The surface this binder covers is a mostly helical face of an acyl carrier protein from Actinomycetes, where exposed hydrophobic side chains lie among charged and polar ones. The binder, a 94-residue miniprotein, meets it with helices 1 and 3.

Target: MSLTTEQLIADVADVLYIEPKEIDYELSLRDQGMDSVRLMDLVERWRTAGLDRIDFITLAEDSRLAHWIEVVEKLQAGEEVAS

Starting binder: MSRRERRRLIRMLFRELRRFKEDVKRAVRKFLRENPDLSREEIRELRKKTKAFLREHKREIEEYVRRENLTEDSVRRFIDKQFEDLFEFVKENM

In silico complex, binder last:
Amino acid sequence: MSLTTEQLIADVADVLYIEPKEIDYELSLRDQGMDSVRLMDLVERWRTAGLDRIDFITLAEDSRLAHWIEVVEKLQAGEEVAS
Amino acid sequence: MSRRERRRLIRMLFRELRRFKEDVKRAVRKFLRENPDLSREEIRELRKKTKAFLREHKREIEEYVRRENLTEDSVRRFIDKQFEDLFEFVKENM
């Protein structure tokens, strides 16, 4: 099971109660309504979807959507190689 | 605030306690995996500090839930503070 970039963006918009096009990709999501509870909800959702190695600390260190897209792409590439 | 809303917020806090504990475990496992040369004494000390950290986190939540004025925003900010402390704990010890 993989997480598309489109689904990742939709999930973030969903927990923030905004439309995907409203997200500023380079502004910290903390300044756009993100908090630790919402972030952990996303982490759990994405782990259930198959991203077992995604972790809260990595996403919290740099909470820009552009960075999160990169992290998820890297994890999915690594998962395919490791299997 | 209603008794139902208060119970919901308390359930949220305890759910986040469980999530918090899992993230601390993940951080310790990752650190040990990345640092295979740690001595047995260094590992023991990290585990001791981690246990103390988790005990303090639990105590803070137990004290917090006794407050009369729990709101969605205040609970979310309190949880943010706990995860900020985790972030600092990881930086200082891992």
């Amino acid at each position: 099971m993989s997480l598309t970039t489109e689904q990742l963006i939709a999930d973030v918009a969903d927990v923030l109660y905004i439309e995907p096009k409203e997200i500023d990709y380079e502004l910290s999501l903390r300044d756009q309504g993100m908090d630790s509870v919402r972030l952990m909800d996303l982490v759990e959702r994405w782990r259930t979807a198959g991203l077992d190695r995604i972790d809260f600390i990595t996403l919290a260190e740099d909470s820009r959507l552009a960075h999160w897209i990169e992290v998820v792409e890297k994890l999915q590439a690594g998962e395919e190689v490791a299997s | 605030m209603s008794r139902r809303e208060r119970r919901r917020l308390i359930r949220m806090l305890f759910r986040e306690l469980r999530r918090f504990k899992e993230d601390v475990k993940r951080a310790v496992r990752k650190f040990l995996r990345e640092n295979p040369d740690l001595s047995r004494e260094e590992i023991r000390e990290l585990r001791k500090k981690t246990k103390a950290f988790l005990r303090e986190h639990k105590r803070e939540i137990e004290e917090y839930v006794r407050r009369e004025n729990l709101t969605e925003d205040s609970v979310r900010r309190f949880i943010d503070k706990q995860f900020e402390d985790l972030f600092e704990f990881v930086k200082e010890n891992m």

At the outset, binder helix 1 runs past the target's Val37, Met40, Asp41 and Arg47, while helix 3 covers the target's Asp35, Ser36, Val37, Phe56 and Ile57. Each round makes one or two swaps in the best design so far. All structures and outcomes here are computed predictions, untested by experiment.

## Round 1: positions 34 and 87

Q: What happens with E34L in helix 1 and F87E in helix 3?

A: Predicted affinity increases, and both swaps are kept. Binder Glu34 had no steady partner, but Leu34 rests against target Glu80. Nearby, binder Arg33 gains a salt bridge to that glutamate, and binder Lys30 a hydrogen bond to the target's Val81 backbone. Glu87 keeps the phenylalanine's contact with target Ile57 but loses Glu61. This round cannot separate the two contributions.

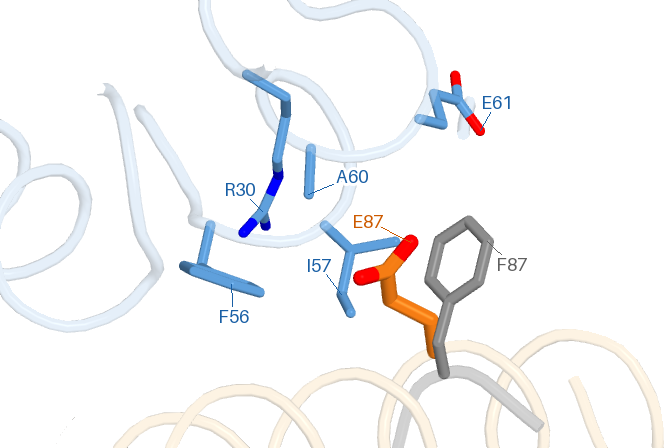
F87E near target Arg30, Phe56, Ile57, Ala60 and Glu61, with the old side chain gray, the new one orange and target residues blue. The close-ups each come from a single predicted structure, whose polar contacts are dashed; the discussion ignores those that don't recur across predictions.

## Round 2: position 20

Q: Does F20L, a smaller hydrophobic residue in helix 1, make a difference?

A: The design ranks better and becomes the best so far. Neither side chain touches the target consistently, so the contacts do not explain the gain.

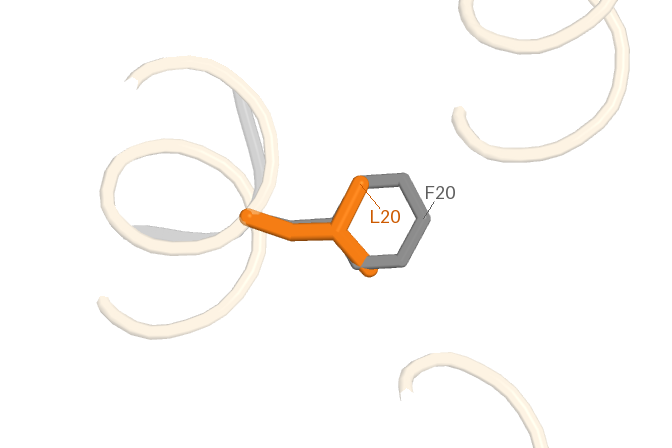
F20L, with no target residue near enough to draw.

## Round 3: positions 16 and 19

Q: How do E16F and R19K fare together in helix 1?

A: Predicted binding is weaker, and the pair is dropped. Phe16 removes a negative charge beside target Asp41 and touches the target's Val37, Met40 and Asp41. Lys19 keeps arginine's salt bridge to Asp41 and adds one to target Glu44. These contacts look favorable, leaving the loss unexplained.

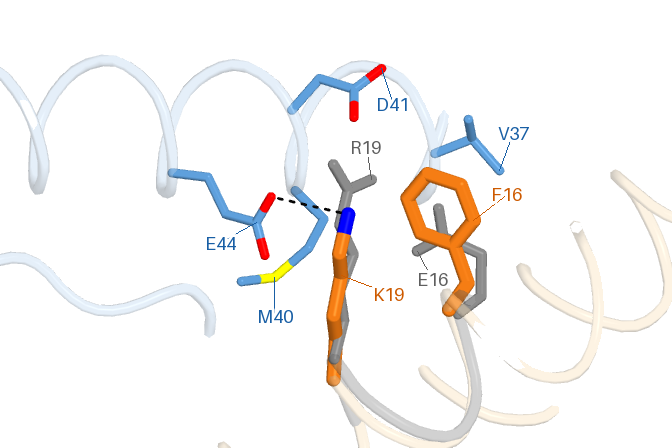
E16F and R19K with target Val37, Met40, Asp41 and Glu44.

## Round 4: position 80

Q: What follows when D80L replaces an acidic residue in helix 3 with a hydrophobic one?

A: The variant ranks far worse and is discarded. Binder Asp80 hydrogen-bonds to both the backbone and side chain of target Ser36, which leucine's side chain cannot do. Losing this anchor is a likely cause, though the variant cannot be placed reliably on the target.

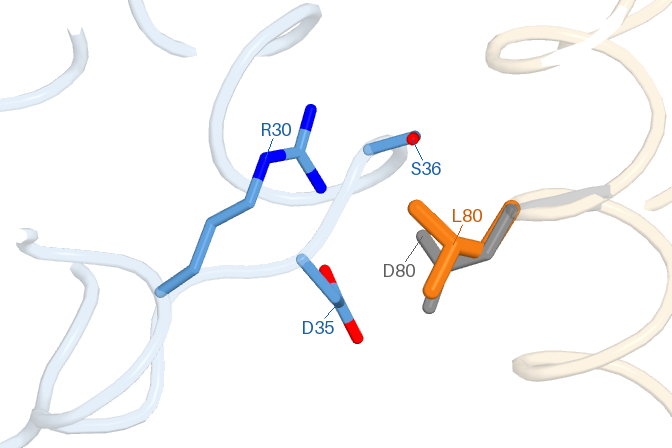
D80L, overlaid on the earlier design's pose, with target Arg30, Asp35 and Ser36.

## Round 5: position 76

Q: What does R76F do in helix 3?

A: Computed binding goes down sharply, so Arg76 stays. The arginine forms a salt bridge with target Asp35 and lies against target Val37, whereas phenylalanine keeps only the Val37 contact. The bridge seems to be worth more than relief from the positive charge of nearby target Arg38.

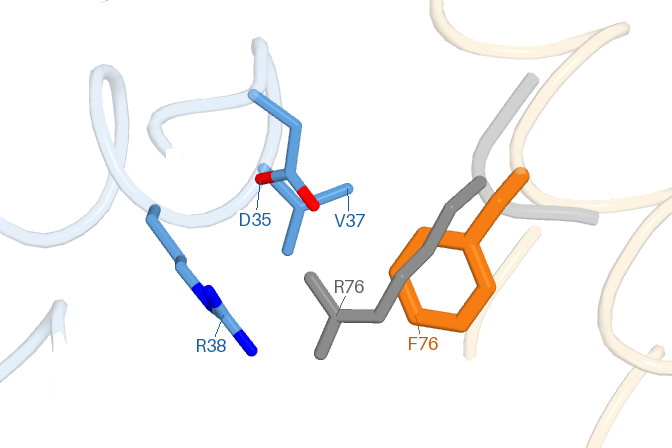
R76F beside target Asp35, Val37 and Arg38.

## Round 6: position 34

Q: What if L34E restores the original glutamate in helix 1?

A: Predicted affinity decreases greatly, and Leu34 is retained. Its contact with target Glu80 disappears, along with the links from binder Arg33 and Lys30 to target Glu80 and Val81. This isolates one swap from round 1 and shows that it matters. Glutamate probably repels target Glu80, while leucine offers that loop a neutral resting place.

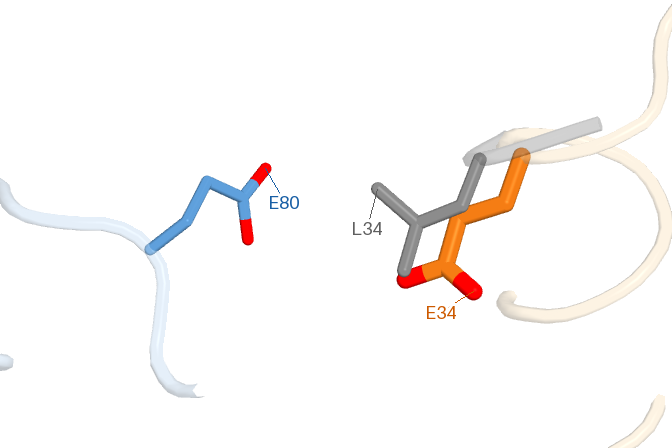
L34E beside target Glu80.

## Round 7: position 30

Q: How does the charge reversal K30D in helix 1 turn out?

A: Predicted binding is much weaker, and the swap is rejected. Binder Lys30 pairs with target Asp55 and hydrogen-bonds to the target's Val81 backbone. Aspartate loses both links and puts a negative charge beside Asp55, presumably turning attraction into repulsion. Binder Leu34 also parts from target Glu80.

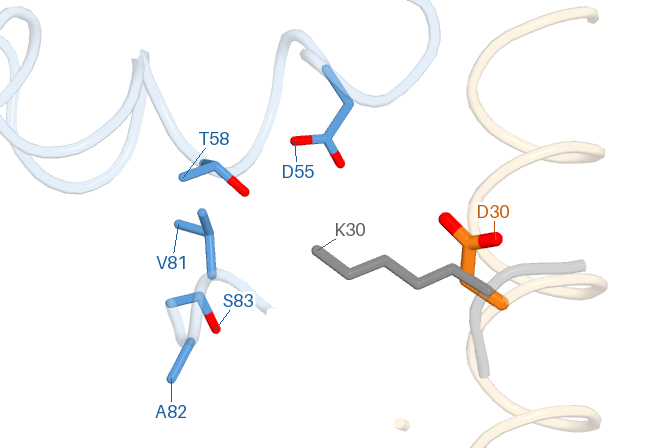
K30D with target Asp55, Thr58, Val81, Ala82 and Ser83.

## Round 8: positions 12 and 79

Q: What comes of pairing M12Q in helix 1 with I79L in helix 3?

A: The pair ranks far worse and is set aside. Met12 only grazes target Val37, and Gln12 finds no steady partner. Leu79 touches Val37 as isoleucine did, but binder Arg76 no longer does. The fit around this valine may be disturbed, although neither swap can be blamed individually.

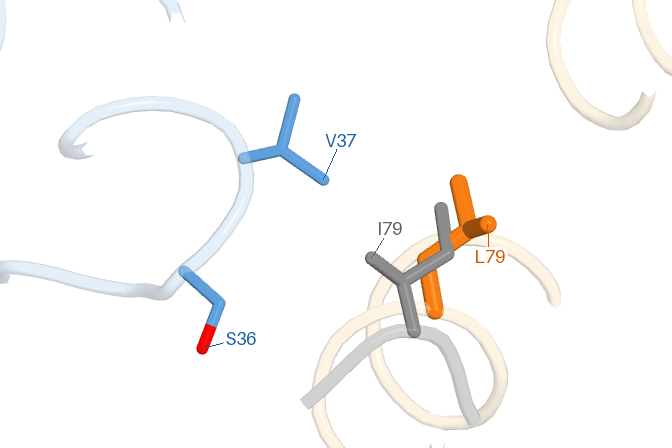
I79L near target Ser36 and Val37.

## Round 9: positions 83 and 87

Q: What is the effect of F83S with E87L in helix 3?

A: Predicted affinity is about the same, and the best design so far stands. Phe83 lies against target Ser36, Met40 and Phe56; serine loses Met40, keeps Phe56 and hydrogen-bonds to Ser36. Leu87 retains target Ile57 and Ala60 but gives up glutamate's Phe56 contact and salt bridge to target Arg30. Binder Glu16 and Leu20 now reach Met40, and Leu20 also reaches Phe56, which may compensate.

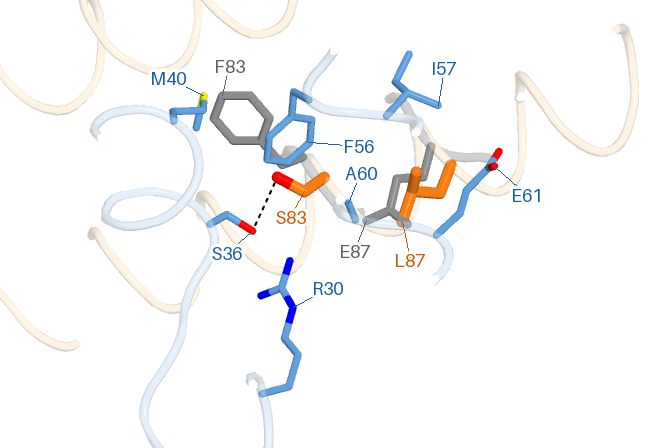
F83S and E87L with target residues including Arg30, Ser36, Met40, Phe56 and Ile57.

## Round 10: position 76

Q: How does R76Y in helix 3 compare with arginine?

A: Computed binding goes down, so arginine remains. Tyrosine touches target Asp35 and Val37 but cannot form arginine's salt bridge to Asp35. Both aromatic replacements lose ground, suggesting that this site favors a positive charge.

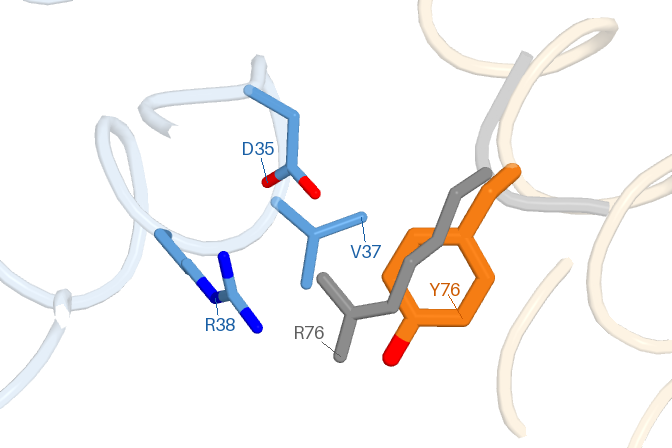
R76Y beside target Asp35, Val37 and Arg38.

## Round 11: positions 83 and 87

Q: What about F83Y with E87N in helix 3?

A: Predicted affinity decreases steeply, and neither swap is kept. Tyr83 holds on to target Ser36 and Phe56 but loses Met40. The shorter, neutral Asn87 loses the bridge to target Arg30 and only brushes the target's Phe56, Ile57 and Ala60. Unlike in round 9, no new contacts appear elsewhere, which may account for the difference.

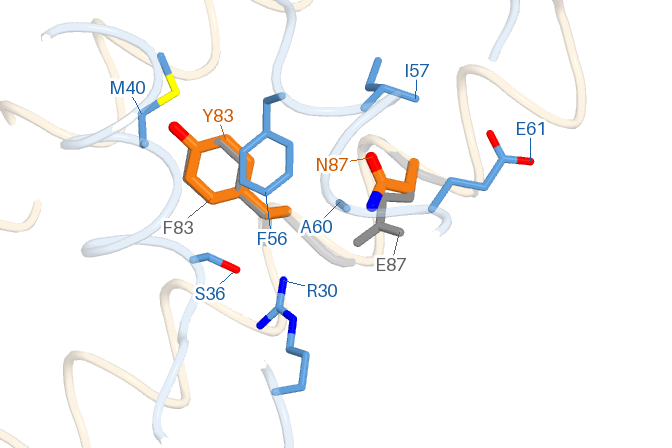
F83Y and E87N with target residues including Ser36, Met40, Phe56, Ile57 and Ala60.

## Round 12: position 80

Q: What happens when D80E lengthens this helix 3 side chain but keeps its charge?

A: The design ranks far worse, and Asp80 stays. The new glutamate preserves both hydrogen bonds to target Ser36 and makes a salt bridge with target Arg30. However, binder Arg76 loses its hold on target Asp35 and Val37. The extra carbon may shift the local fit at this neighbor's expense.

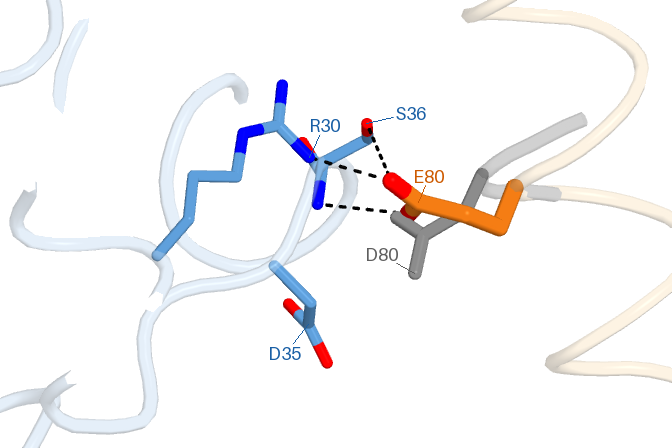
D80E with target Arg30, Asp35 and Ser36.

## Round 13: position 65

Q: Does V65A in helix 2 change anything?

A: Predicted binding is far weaker, so valine is kept. Val65 has no steady contact with the target, and the variant's placement is uncertain, so contacts offer no explanation. Alanine might give less support to the binder's own fold.

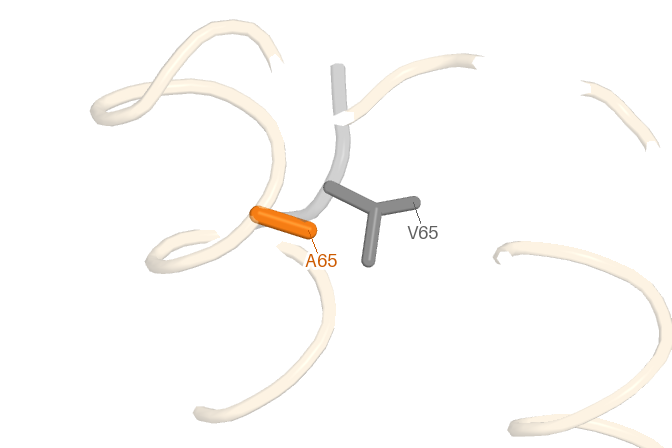
V65A, overlaid on the earlier design's pose, with no target residue near enough to draw.

## Round 14: position 26

Q: What does removing a positive charge from helix 1 with R26Q do?

A: Predicted affinity decreases, and the swap is dropped. Binder Arg26 sits near the like-charged target Arg47, but also forms a salt bridge with target Asp52. Glutamine hydrogen-bonds to Arg47 and the target's Asp52 and Ile54 backbones, and touches target Asp55. These neutral contacts apparently do not make up for the lost bridge.

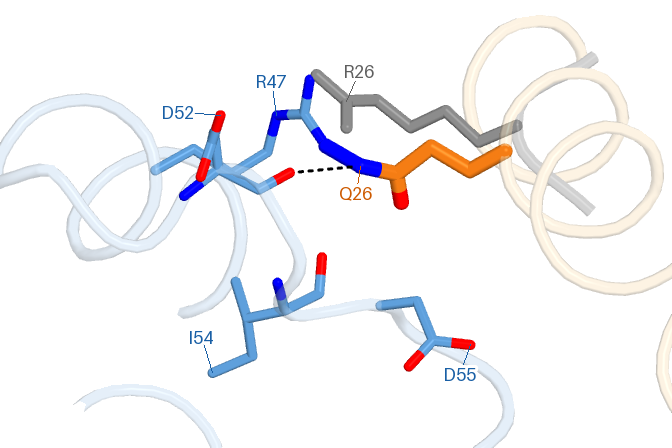
R26Q among target Arg47, Asp52, Ile54 and Asp55.

## Round 15: positions 34 and 79

Q: How do L34V in helix 1 and I79M in helix 3 fare?

A: Computed binding goes down a long way, and both are discarded. The shorter Val34 scarcely reaches target Glu80, where leucine rested. Met79 still touches target Val37, but binder Arg76 loses that contact, as in round 8, and binder Glu87 loses target Phe56. Either swap, or both, could be responsible.

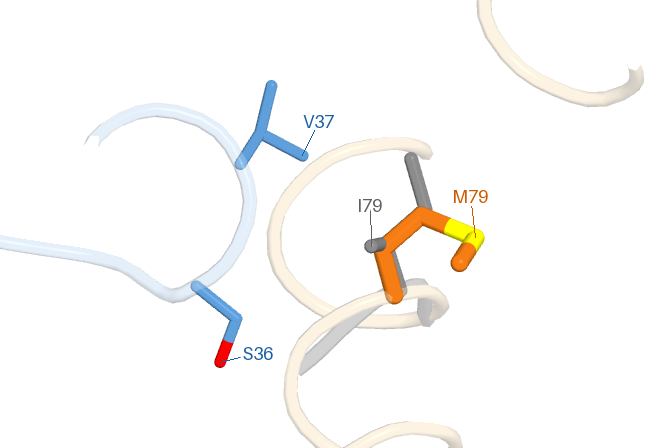
I79M near target Ser36 and Val37.

## Round 16: position 23

Q: What happens when D23E lengthens an acidic side chain in helix 1?

A: Predicted binding is stronger, and the swap is carried forward. Like aspartate, Glu23 forms a salt bridge with target Arg47, touches target Met40 and hydrogen-bonds to the target's Phe56 backbone. It also lies against Phe56, so the extra carbon probably improves packing while preserving the polar links.

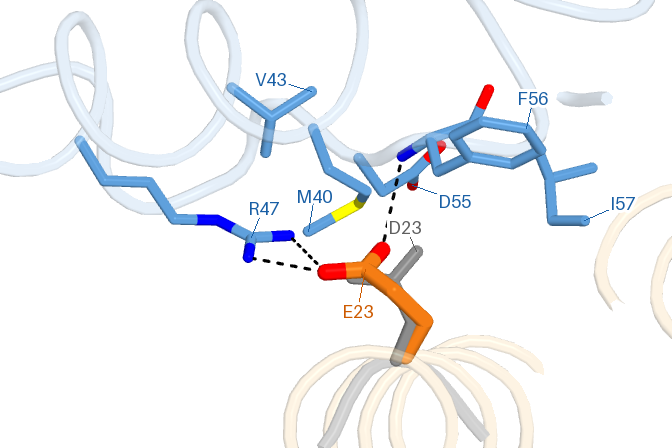
D23E with target residues including Met40, Arg47 and Phe56.

## Round 17: position 62

Q: What is the effect of the charge reversal E62K in helix 2?

A: The variant ranks about the same and is not adopted. Neither glutamate nor lysine makes steady contact with the target, consistent with a position whose charge matters little to the interface.

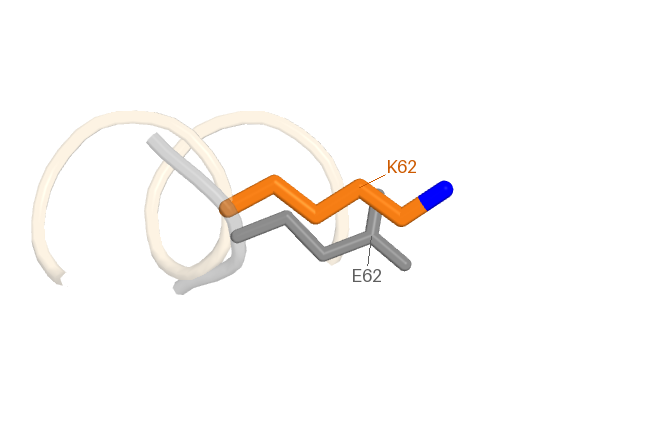
E62K, with no target residue near enough to draw.

## The resulting design

The best design overall is the one from round 16. It carries F20L, D23E, E34L and F87E, and ranks far better than the start.

Final binder: MSRRERRRLIRMLFRELRRLKEEVKRAVRKFLRLNPDLSREEIRELRKKTKAFLREHKREIEEYVRRENLTEDSVRRFIDKQFEDLEEFVKENM

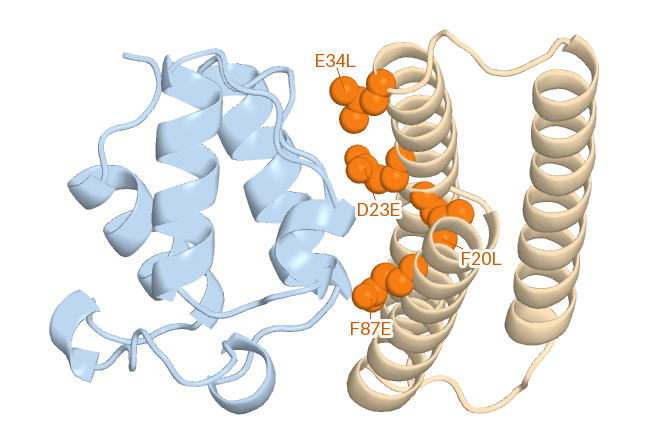
The whole final complex, with the target pale blue, the binder pale orange and side chains that differ from the start as orange spheres.

## What this target wants

Along binder helix 1, the predictions favor long side chains that complement the target's charges: Glu23 for target Arg47, Arg26 near target Asp52, and Lys30 for target Asp55. They also favor Leu34 against target Glu80, where it appears to help binder Lys30 and Arg33 engage the target's terminal loop. Leucine is preferred to phenylalanine at binder position 20, for reasons the contacts leave open.

Along helix 3, they favor the short, acidic Asp80 at target Ser36 and the positive Arg76 at target Asp35. Binder Ile79 covers target Val37, and Phe83 and Glu87 cover the patch around target Phe56. These three positions were changed only in paired swaps, so their individual needs are less certain, and Ser83 with Leu87 does about as well.

The predictions argue against acidic residues at binder positions 30 and 34, glutamine at 26, aromatic rings at 76, leucine or glutamate at 80, and trimming Val65 to alanine. Even a conservative swap has to be judged in its setting: aspartate to glutamate strengthens predicted binding at position 23, where existing contacts survive, and greatly weakens it at 80, where a neighbor's contacts are lost.